The starting design is a 121-residue nanobody (VHH) modelled against a thioredoxin-dependent peroxiredoxin. Every structure and outcome described here comes from computer prediction, with nothing measured in the laboratory. Residues are numbered sequentially along each chain, not by an antibody scheme.

Target: MAKEPKNVTSFTAYPAPDFVLPSSVGGETSSAALKGSWFVLFFYPTDNTPTCTQEACDFSAALPEFEKLGVKLFGISKDSLKDHEKFIQKYGLRMPLLSDVDTSTINAFGSWTEKKLYGRAYMGTDRSTFIVDARGYVRQVWHKVKVKGHIQDVLESLRHLLKT

Starting design: QVQLVESGGGLVQAGGSLRLSCAASGFTSPPSYSHWYRQAPGKEREWVAAIFGSGGSTHYADSVKGRFTISRDNAKNTVYLQMNSLKPEDTAVYYCNVQGSSGSGRYTPYWGQGTQVTVSS

Folding the sequences together gives this model.
């Protein structure tokens, strides 16, 4: 039986990077304007790919659960607003999608990472999810997300965090 | 066994410099999400700096901006904190923290045991 790693402790919050991004619902969404609200950001590589579509649809289907908890939900990718509009229309997505064409927000959150395809290295978006509290602090993070079961993991973490 | 070992602490006069190191072992690849925290006696642990992702974006608490620099050497699995223009209020135990995944993608923090920094006036 493998031992658990030594020195594991509870998550310690840290300030979320600041951002200002164009939104699929018009205007911009900023970290400054979100102060006072809990929110979830999910970063994904590309609109309309099979895995990203499944993730976005799962989050969209769960939007009522986030709303019940008083938690806002945003998706972020490097796709343009035009691409986001098509993606939303095609799949009936219900949460705002933010456009980070220059990848500066993706990189600030640590989600702009080296990937390999056929032995060649390239930079891409790490599938990741962040819970940010009303003061602008990251309270939980997932990276290299596997989509199966992910929404339930996020909701379970939110319910625990909101009790404290 | 994953281990994080901080080093480089010590006693230094105000205005001086120290470089802290956090050597990671037991990881199969260099940690991509690394932080420094500090804790002074009788105070809560506070976040100091972070370096994230393959792109190496860096972030600092306001109290240390312009004086501290976080960096990383992936070949050595080591994260550094260069501390310049040190002040007595920087006196604390400094902890490195890295984030790793255990298969579900959920962040699992790993902590070192800390290194003492004491800045005399």
């Amino acid at each position: 039986m493998a031992k658990e790693p030594k020195n594991v402790t509870s998550f310690t919050a840290y300030p979320a990077p600041d951002f200002v991004l164009p939104s699929s619902v018009g205007g911009e969404t900023s970290s400054a304007a979100l102060k006072g609200s809990w929110f979830v950001l999910f970063f994904y590589p590309t609109d309309n790919t099979p895995t990203c579509t499944q993730e976005a649809c799962d989050f969209s289907a769960a939007l009522p659960e986030f709303e019940k908890l008083g938690v806002k939900l945003f998706g972020i990718s490097k796709d343009s607003l035009k691409d986001h509009e098509k993606f939303i229309q095609k799949y009936g997505l219900r949460m705002p999608l933010l456009s980070d064409v220059d990848t500066s927000t993706i990189n600030a959150f640590g989600s702009w990472t080296e990937k390999k395809l056929y032995g060649r290295a390239y930079m891409g978006t790490d599938r990741s999810t962040f819970i940010v509290d009303a003061r602008g602090y990251v309270r939980q993070v997932w990276h290299k997300v596997k989509v199966k079961g992910h929404i339930q993991d996020v909701l379970e973490s939110l319910r625990h965090l909101l009790k404290t | 066994q994953v281990q994080l070992v901080e080093s480089g602490g010590g006693l230094v006069q105000a205005g001086g410099s120290l470089r802290l190191s956090c050597a990671a072992s037991g990881f199969t690849s260099p940690p991509s999400y690394s932080h420094w925290y500090r804790q002074a006696p009788g105070k809560e642990r506070e976040w100091v700096a972070a370096i994230f992702g393959s792109g190496g974006s860096t972030h600092y608490a306001d109290s240390v901006k312009g004086r501290f620099t976080i960096s990383r050497d992936n070949a050595k699995n080591t994260v550094y904190l260069q501390m310049n223009s040190l002040k007595p209020e920087d006196t604390a135990v400094y902890y490195c923290n890295v984030q790793g995944s255990s298969g579900s993608g959920r962040y699992t923090p790993y902590w070192g045991q800390g290194t003492q920094v004491t800045v005399s006036s």

The nanobody sits on three neighbouring patches. Its framework residues Tyr37, Trp47 and Trp111, with His35 of CDR1, cover the target's loop from Thr12 to Pro15. Tyr33 of CDR1 and CDR2 residues Phe52, Ser54, Ser57 and His59 meet the target's stretch from Asn107 to Glu114. In CDR3, Gly105 and Tyr107 pair backbone to backbone with the target strand carrying Val141 and His143, while Arg106 lies against the target's Trp142. Each round edits the parent, meaning the best design so far, and is compared with it.

## Round 1

Gly55→Trp + Gly103→Phe is predicted to weaken binding. In CDR2, Trp55 packs on the target's Trp112 and Met123, which the glycine only grazes, but Phe103 in CDR3 finds no stable partner. The binder's Tyr37 also loses its hydrogen bond to the backbone of target Thr12. Neither edit can be blamed alone, and both are dropped.

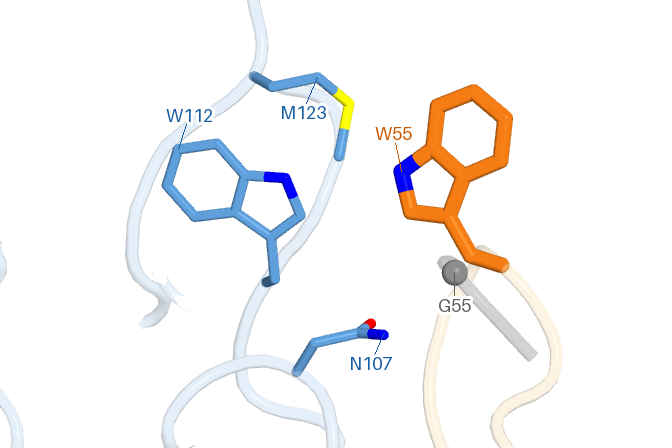
Gly55→Trp near target Asn107, Trp112 and Met123, with the old side chain gray, the new one orange and target residues blue, as in all close-ups. These views use one predicted model apiece and draw its polar contacts as dashes; the description keeps to bonds found in a majority of the models.

## Round 2

With Gly55→Asp, computed binding goes down sharply. The model can no longer place the nanobody with confidence. Gly55 only brushes the target's Asn107, Trp112 and Met123, so lost contacts do not explain the result. The short carboxylate may fit this spot poorly, and the glycine stays.

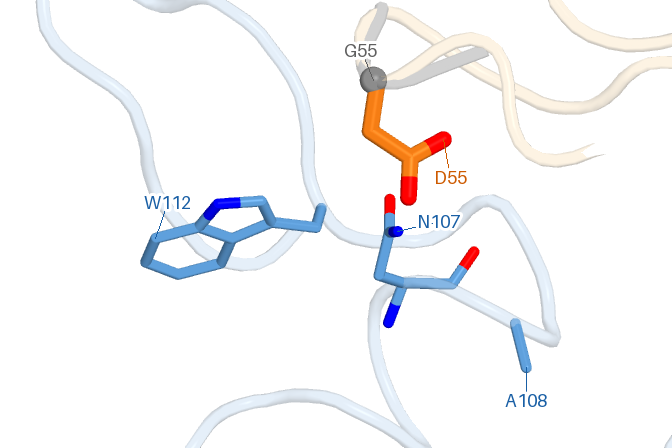
Gly55→Asp laid onto the parent's pose, beside target Asn107, Ala108 and Trp112.

## Round 3

Phe52→Asn is predicted to bind far more weakly and yields no reliable pose. In the parent, this CDR2 ring packs against the target's Tyr14, Phe109 and Gly110. A small polar amide probably cannot cover that largely aromatic surface, and Phe52 is retained.

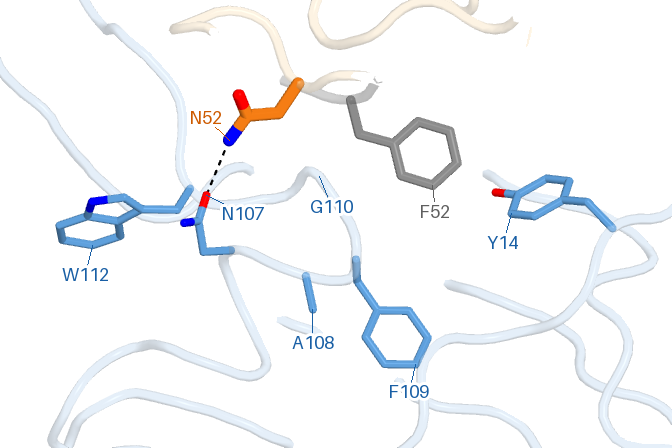
Phe52→Asn with target Tyr14, Ala108, Phe109 and Gly110.

## Round 4

Gly103→Ile + Gly105→Ile reduces predicted binding. Neither CDR3 isoleucine holds a contact, and the backbone hydrogen bond from position 105 to the target's His143 disappears. The nanobody shifts, bringing its Pro109 against target Ser10. Two β-branched residues may keep the loop from lying along the target strand, and the pair is discarded.

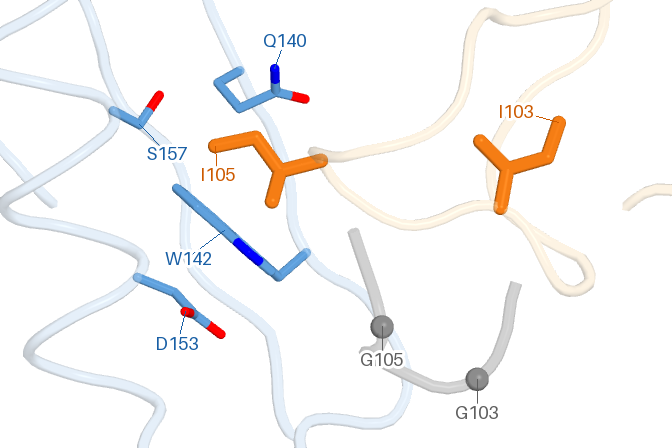
Gly103→Ile + Gly105→Ile, with the parent laid onto the new pose, near target Gln140, Trp142, Asp153 and Ser157.

## Round 5

Gln99→Leu is predicted to strengthen binding. At the base of CDR3, the glutamine lightly touches the target's Phe11, Tyr14 and His143, and the leucine lightly touches Tyr14 and Val141. Elsewhere, binder Tyr33 gains a hydrogen bond to the backbone of target Phe109, binder Pro109 meets target Ser10, and binder Phe52 leaves target Gly110. A nonpolar side chain of moderate size plausibly suits these hydrophobic surroundings better than an amide. This variant becomes the parent.

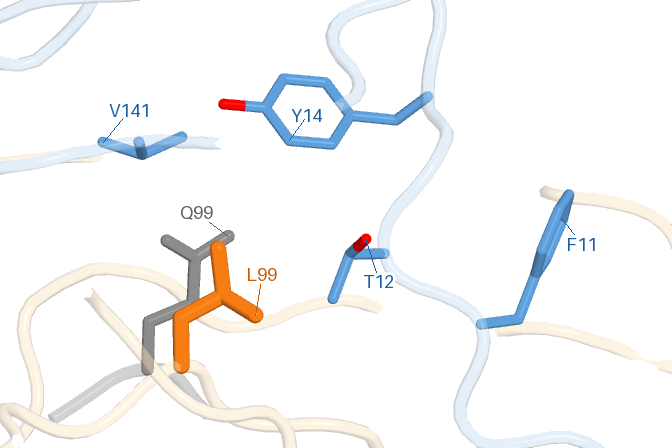
Gln99→Leu among target Phe11, Thr12, Tyr14 and Val141.

## Round 6

For Gly105→Tyr + Arg106→Ser, predicted binding is greatly reduced. In the current parent, Arg106 packs on the target's Gln140 and Trp142, forms a salt bridge with Asp153 and hydrogen-bonds to Ser157. Serine keeps none of this. Tyr105 reaches target Trp142, but the pose moves, both backbone links to target His143 and Val141 break, and binder Ser54 stops packing on target Thr113. Losing the arginine is a likely contributor, although the edits are not separated. Neither is kept.

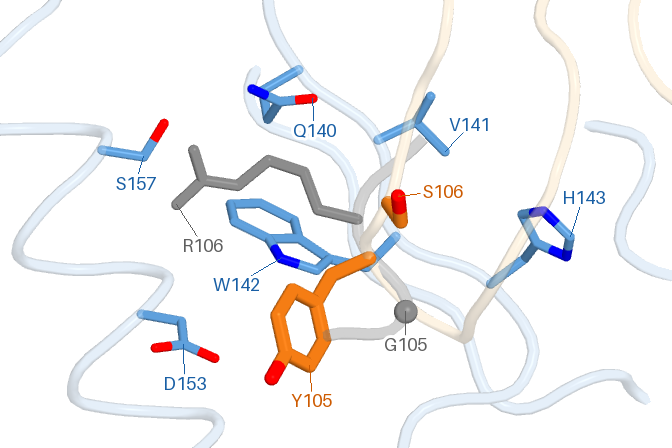
Gly105→Tyr + Arg106→Ser facing target Gln140, Trp142, His143, Asp153 and Ser157.

## Round 7

Tyr33→Ile + Gly55→Ala is predicted to bind much worse, leaving the nanobody's placement uncertain. The parent's Tyr33 packs on the target's Phe109, Gly110, Phe130 and His143, and hydrogen-bonds to His143 and the backbone of Phe109 and Gly110. Isoleucine has neither the ring nor the hydroxyl. Since Gly55 contributes so little contact, the tyrosine is the likelier loss, but this pair cannot establish that. The parent stands.

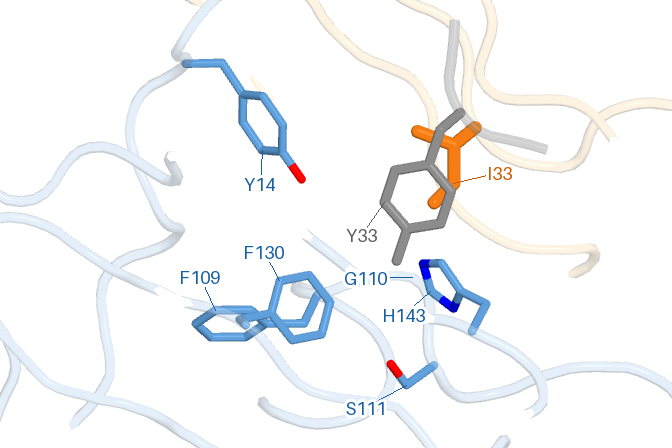
Tyr33→Ile with target Tyr14, Phe109, Gly110, Phe130 and His143.

## Round 8

Ser57→Arg lowers computed binding. The CDR2 serine hydrogen-bonds to the backbone of the target's helical Asn107 and Ala108, whereas arginine merely rests against Ala108. A short hydroxyl seems better placed to reach these backbone groups than a long charged chain, so Ser57 remains.

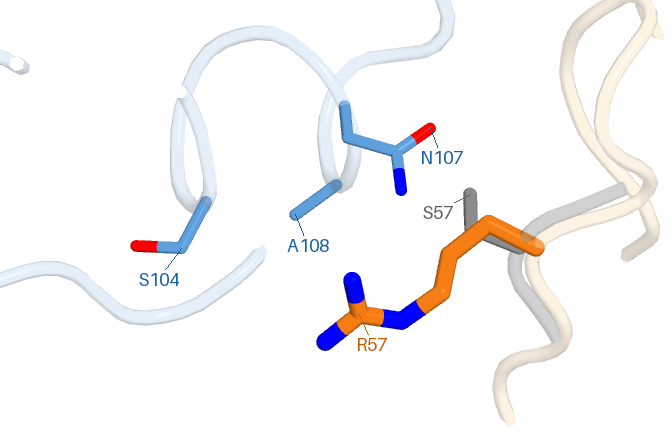
Ser57→Arg beside target Ser104, Asn107 and Ala108.

## Round 9

Leu99→Tyr is predicted to weaken binding severely, and no dependable pose emerges. Leucine makes only light contact with the target's Tyr14 and Val141, but that need not mean there is room to spare. The site accommodates both glutamine and leucine, so the larger, rigid ring probably crowds it. Leu99 is kept.

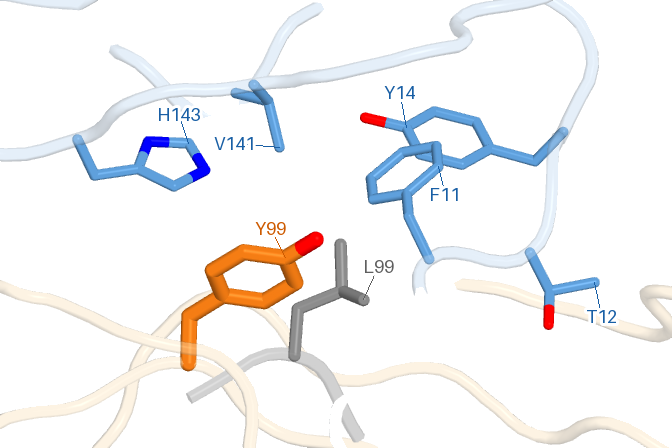
Leu99→Tyr among target Phe11, Tyr14, Val141 and His143.

## Round 10

With Tyr33→Leu, predicted binding falls steeply. Again the model cannot settle on a pose, this time with position 33 changed alone. Hydrophobicity is apparently insufficient here: leucine cannot reproduce the tyrosine's hydrogen bonds to the target's Phe109, Gly110 and His143, or its flat packing surface. The relative importance of ring and hydroxyl is untested, and Tyr33 stays.

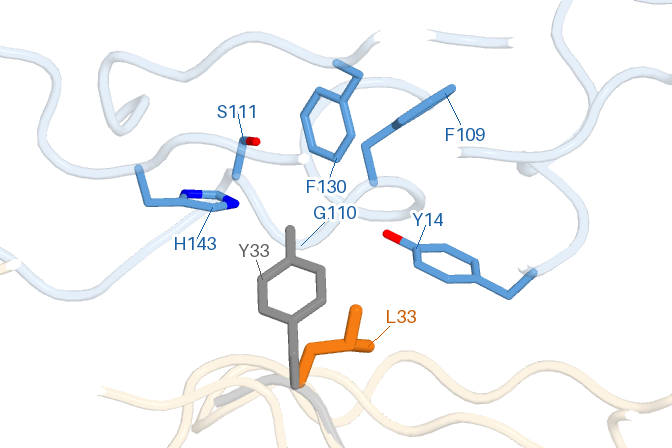
Tyr33→Leu laid onto the parent's pose, with target Phe109, Gly110, Phe130 and His143.

## Round 11

Ser54→Gln + Gly105→Ser is predicted to bind more tightly. Gln54 preserves the serine's hydrogen bonds to the target's Thr113 and Glu114 backbone, and adds packing on Glu114. Ser105 keeps the backbone pairing with target His143, packs on Trp142 and Val145, and adds side-chain hydrogen bonds to the backbone of His143 and Lys144. The backbone of binder Tyr107 also gains a bond to target Gln140. Both edits build on existing contacts, so the credit cannot be divided, and both are carried forward.

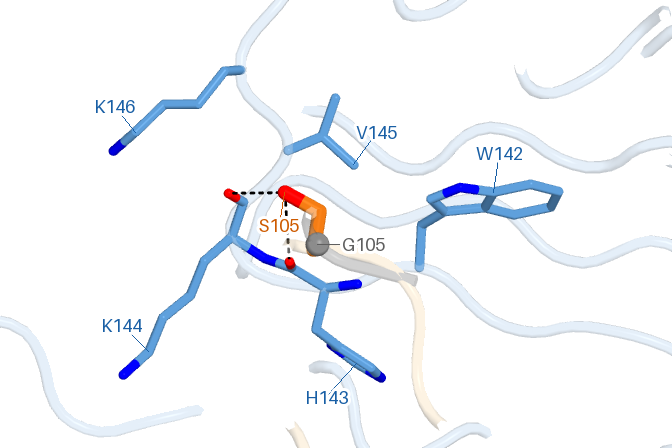
Gly105→Ser along target Trp142, His143, Lys144 and Val145.

## Round 12

Ser101→Arg is predicted to bind worse. The CDR3 serine has no lasting contact with the target, while arginine brings a positive charge close to the target's Lys144. The bond between binder Tyr107 and target Gln140 is also lost. Charge repulsion is a reasonable explanation, and the edit is not adopted.

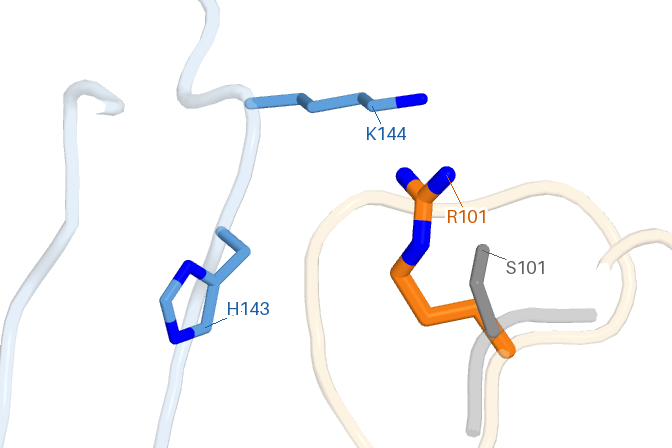
Ser101→Arg near target His143 and Lys144.

## Round 13

Tyr107→Lys leaves predicted binding essentially unchanged. Like the tyrosine, lysine packs on the target's Val141 and His143, and its backbone bonds to Gln140 and Val141. Those bonds need no particular side chain, and lysine's aliphatic stem can evidently stand in for the ring. The parent keeps its tyrosine.

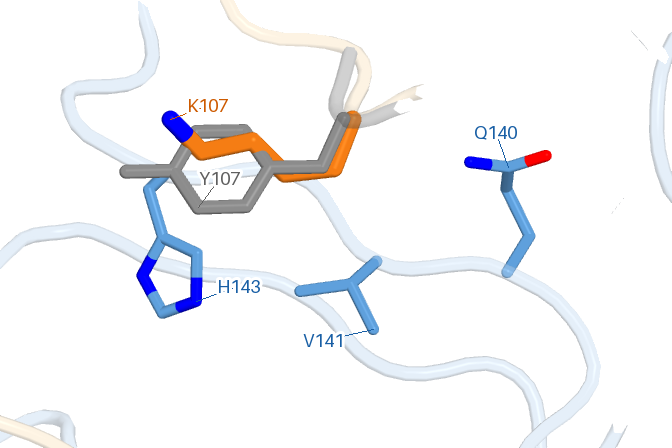
Tyr107→Lys against target Gln140, Val141 and His143.

## Round 14

With Tyr107→Leu, computed binding goes up. Leucine makes the same backbone bonds to the target's Gln140 and Val141 and the same packing on Val141 and His143, while binder Leu99 loses its contact with target Tyr14. These contacts do not account for the gain, though a compact nonpolar group may fit the strand more snugly than tyrosine or lysine. Leu107 enters the parent.

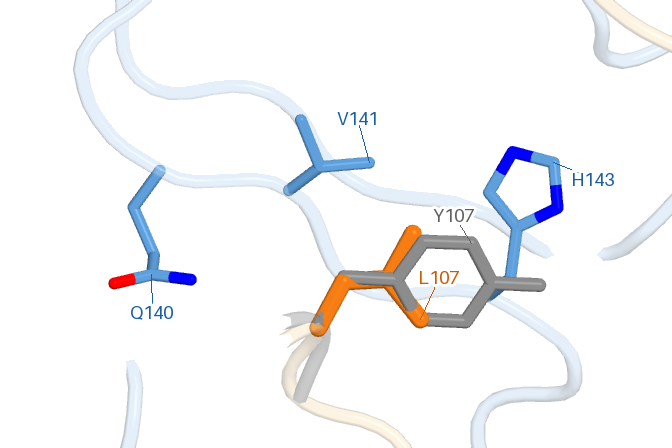
Tyr107→Leu against target Gln140, Val141 and His143.

## Round 15

Gln54→Lys + Ser105→Tyr is predicted to bind more weakly. Lys54 forms a salt bridge with the target's Glu114 but gives up the hydrogen bonds to Thr113 and the Glu114 backbone. Tyr105 retains backbone pairing with target His143 and packs on Val145 and Lys146, yet loses the serine's side-chain bonds and its contact with Trp142. Binder Leu107 also loses its bond to target Gln140. The new contacts seem not to repay the lost hydrogen bonds, and both edits are set aside.

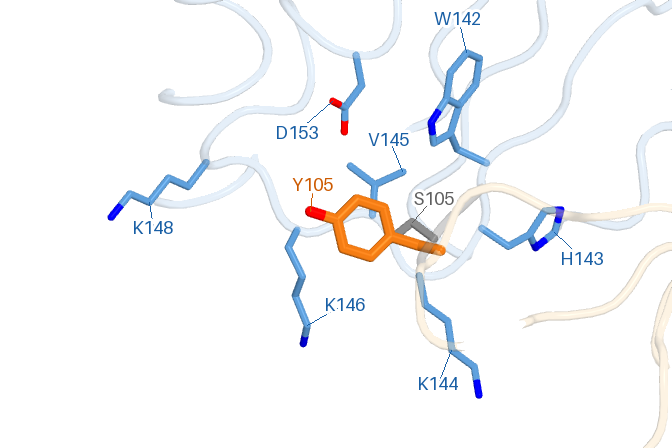
Ser105→Tyr with target Trp142, His143, Lys144, Val145 and Lys146.

## Round 16

Phe52→Tyr + Arg106→Tyr reduces predicted binding. Tyr52 packs on the target's Tyr14 and Phe109 as before. Tyr106 still covers target Gln140 and Trp142 and hydrogen-bonds to Gln140, but the links to Asp153 and Ser157 are gone. In CDR2, Gln54 releases target Thr113, and Ser57 trades its bond to target Asn107 for packing. Either the missing salt bridge or the disturbed CDR2 could be responsible, and the parent is retained.

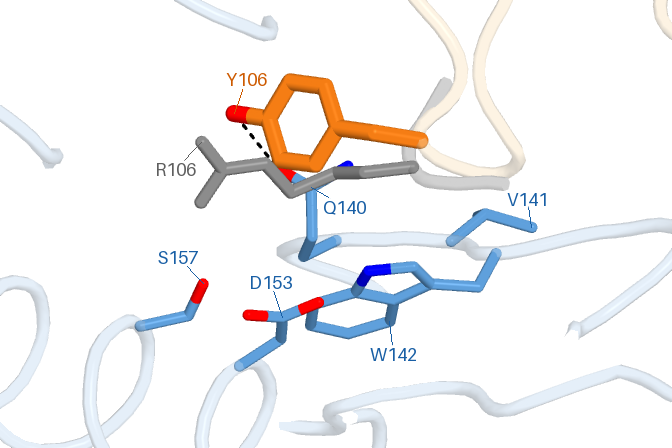
Arg106→Tyr facing target Gln140, Trp142, Asp153 and Ser157.

## Round 17

Gly55→Glu leaves predicted binding about the same. Glutamate reaches the target's Met123, while binder Tyr33 and Gln54 lose packing on target His143 and Thr113, respectively, and binder Ser57 loses its bond to target Asn107. The contrast with aspartate, tried on an earlier parent, suggests that this position neither requires glycine nor excludes negative charge. The edit is not carried forward.

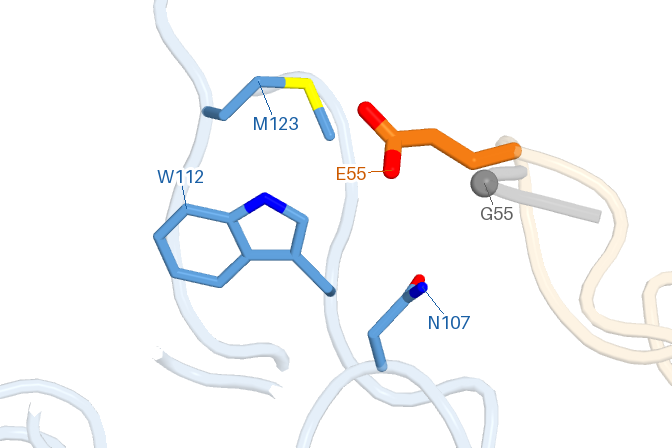
Gly55→Glu near target Asn107, Trp112 and Met123.

## The resulting design

The best design comes from round 14 and carries Ser54→Gln + Gln99→Leu + Gly105→Ser + Tyr107→Leu. It is predicted to bind far more tightly than the starting design, with a confidently modelled interface.

Final design: QVQLVESGGGLVQAGGSLRLSCAASGFTSPPSYSHWYRQAPGKEREWVAAIFGQGGSTHYADSVKGRFTISRDNAKNTVYLQMNSLKPEDTAVYYCNVLGSSGSSRLTPYWGQGTQVTVSS

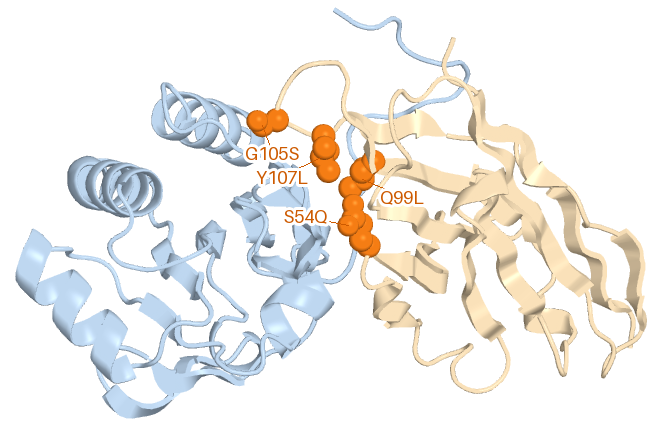
The final complex, with the target pale blue, the binder pale orange and the side chains that differ from the start as orange spheres.

## What the target wants

The predictions favor an aromatic centre, with binder Tyr33 bonding and packing around the target's Phe109 and His143, and binder Phe52 against target Tyr14 and Phe109. Beside them, binder position 99 does best with leucine, which lies on target Phe11 in the final model. Binder His35, Tyr37, Trp47, His59 and Trp111 remain in contact but were never varied.

CDR3 is best kept paired with the target strand from Gln140 to His143. The favored arrangement has a small hydroxyl at binder position 105, arginine at 106 reaching target Asp153, and leucine at 107. In CDR2, it has neutral hydrogen-bonding residues, Gln54 and Ser57. The evidence for positions 54, 105 and 106 comes only from paired edits.

The predictions argue against aliphatic replacements for binder Tyr33, asparagine at 52, aspartate at 55, arginine at 57, tyrosine at 99 and positive charge at 101, near target Lys144. Bulky residues at binder positions 103 and 105 appear only in variants predicted to bind worse. Overall, the models favor modest changes that preserve the existing hydrogen bonds over large side chains that add contacts at their expense.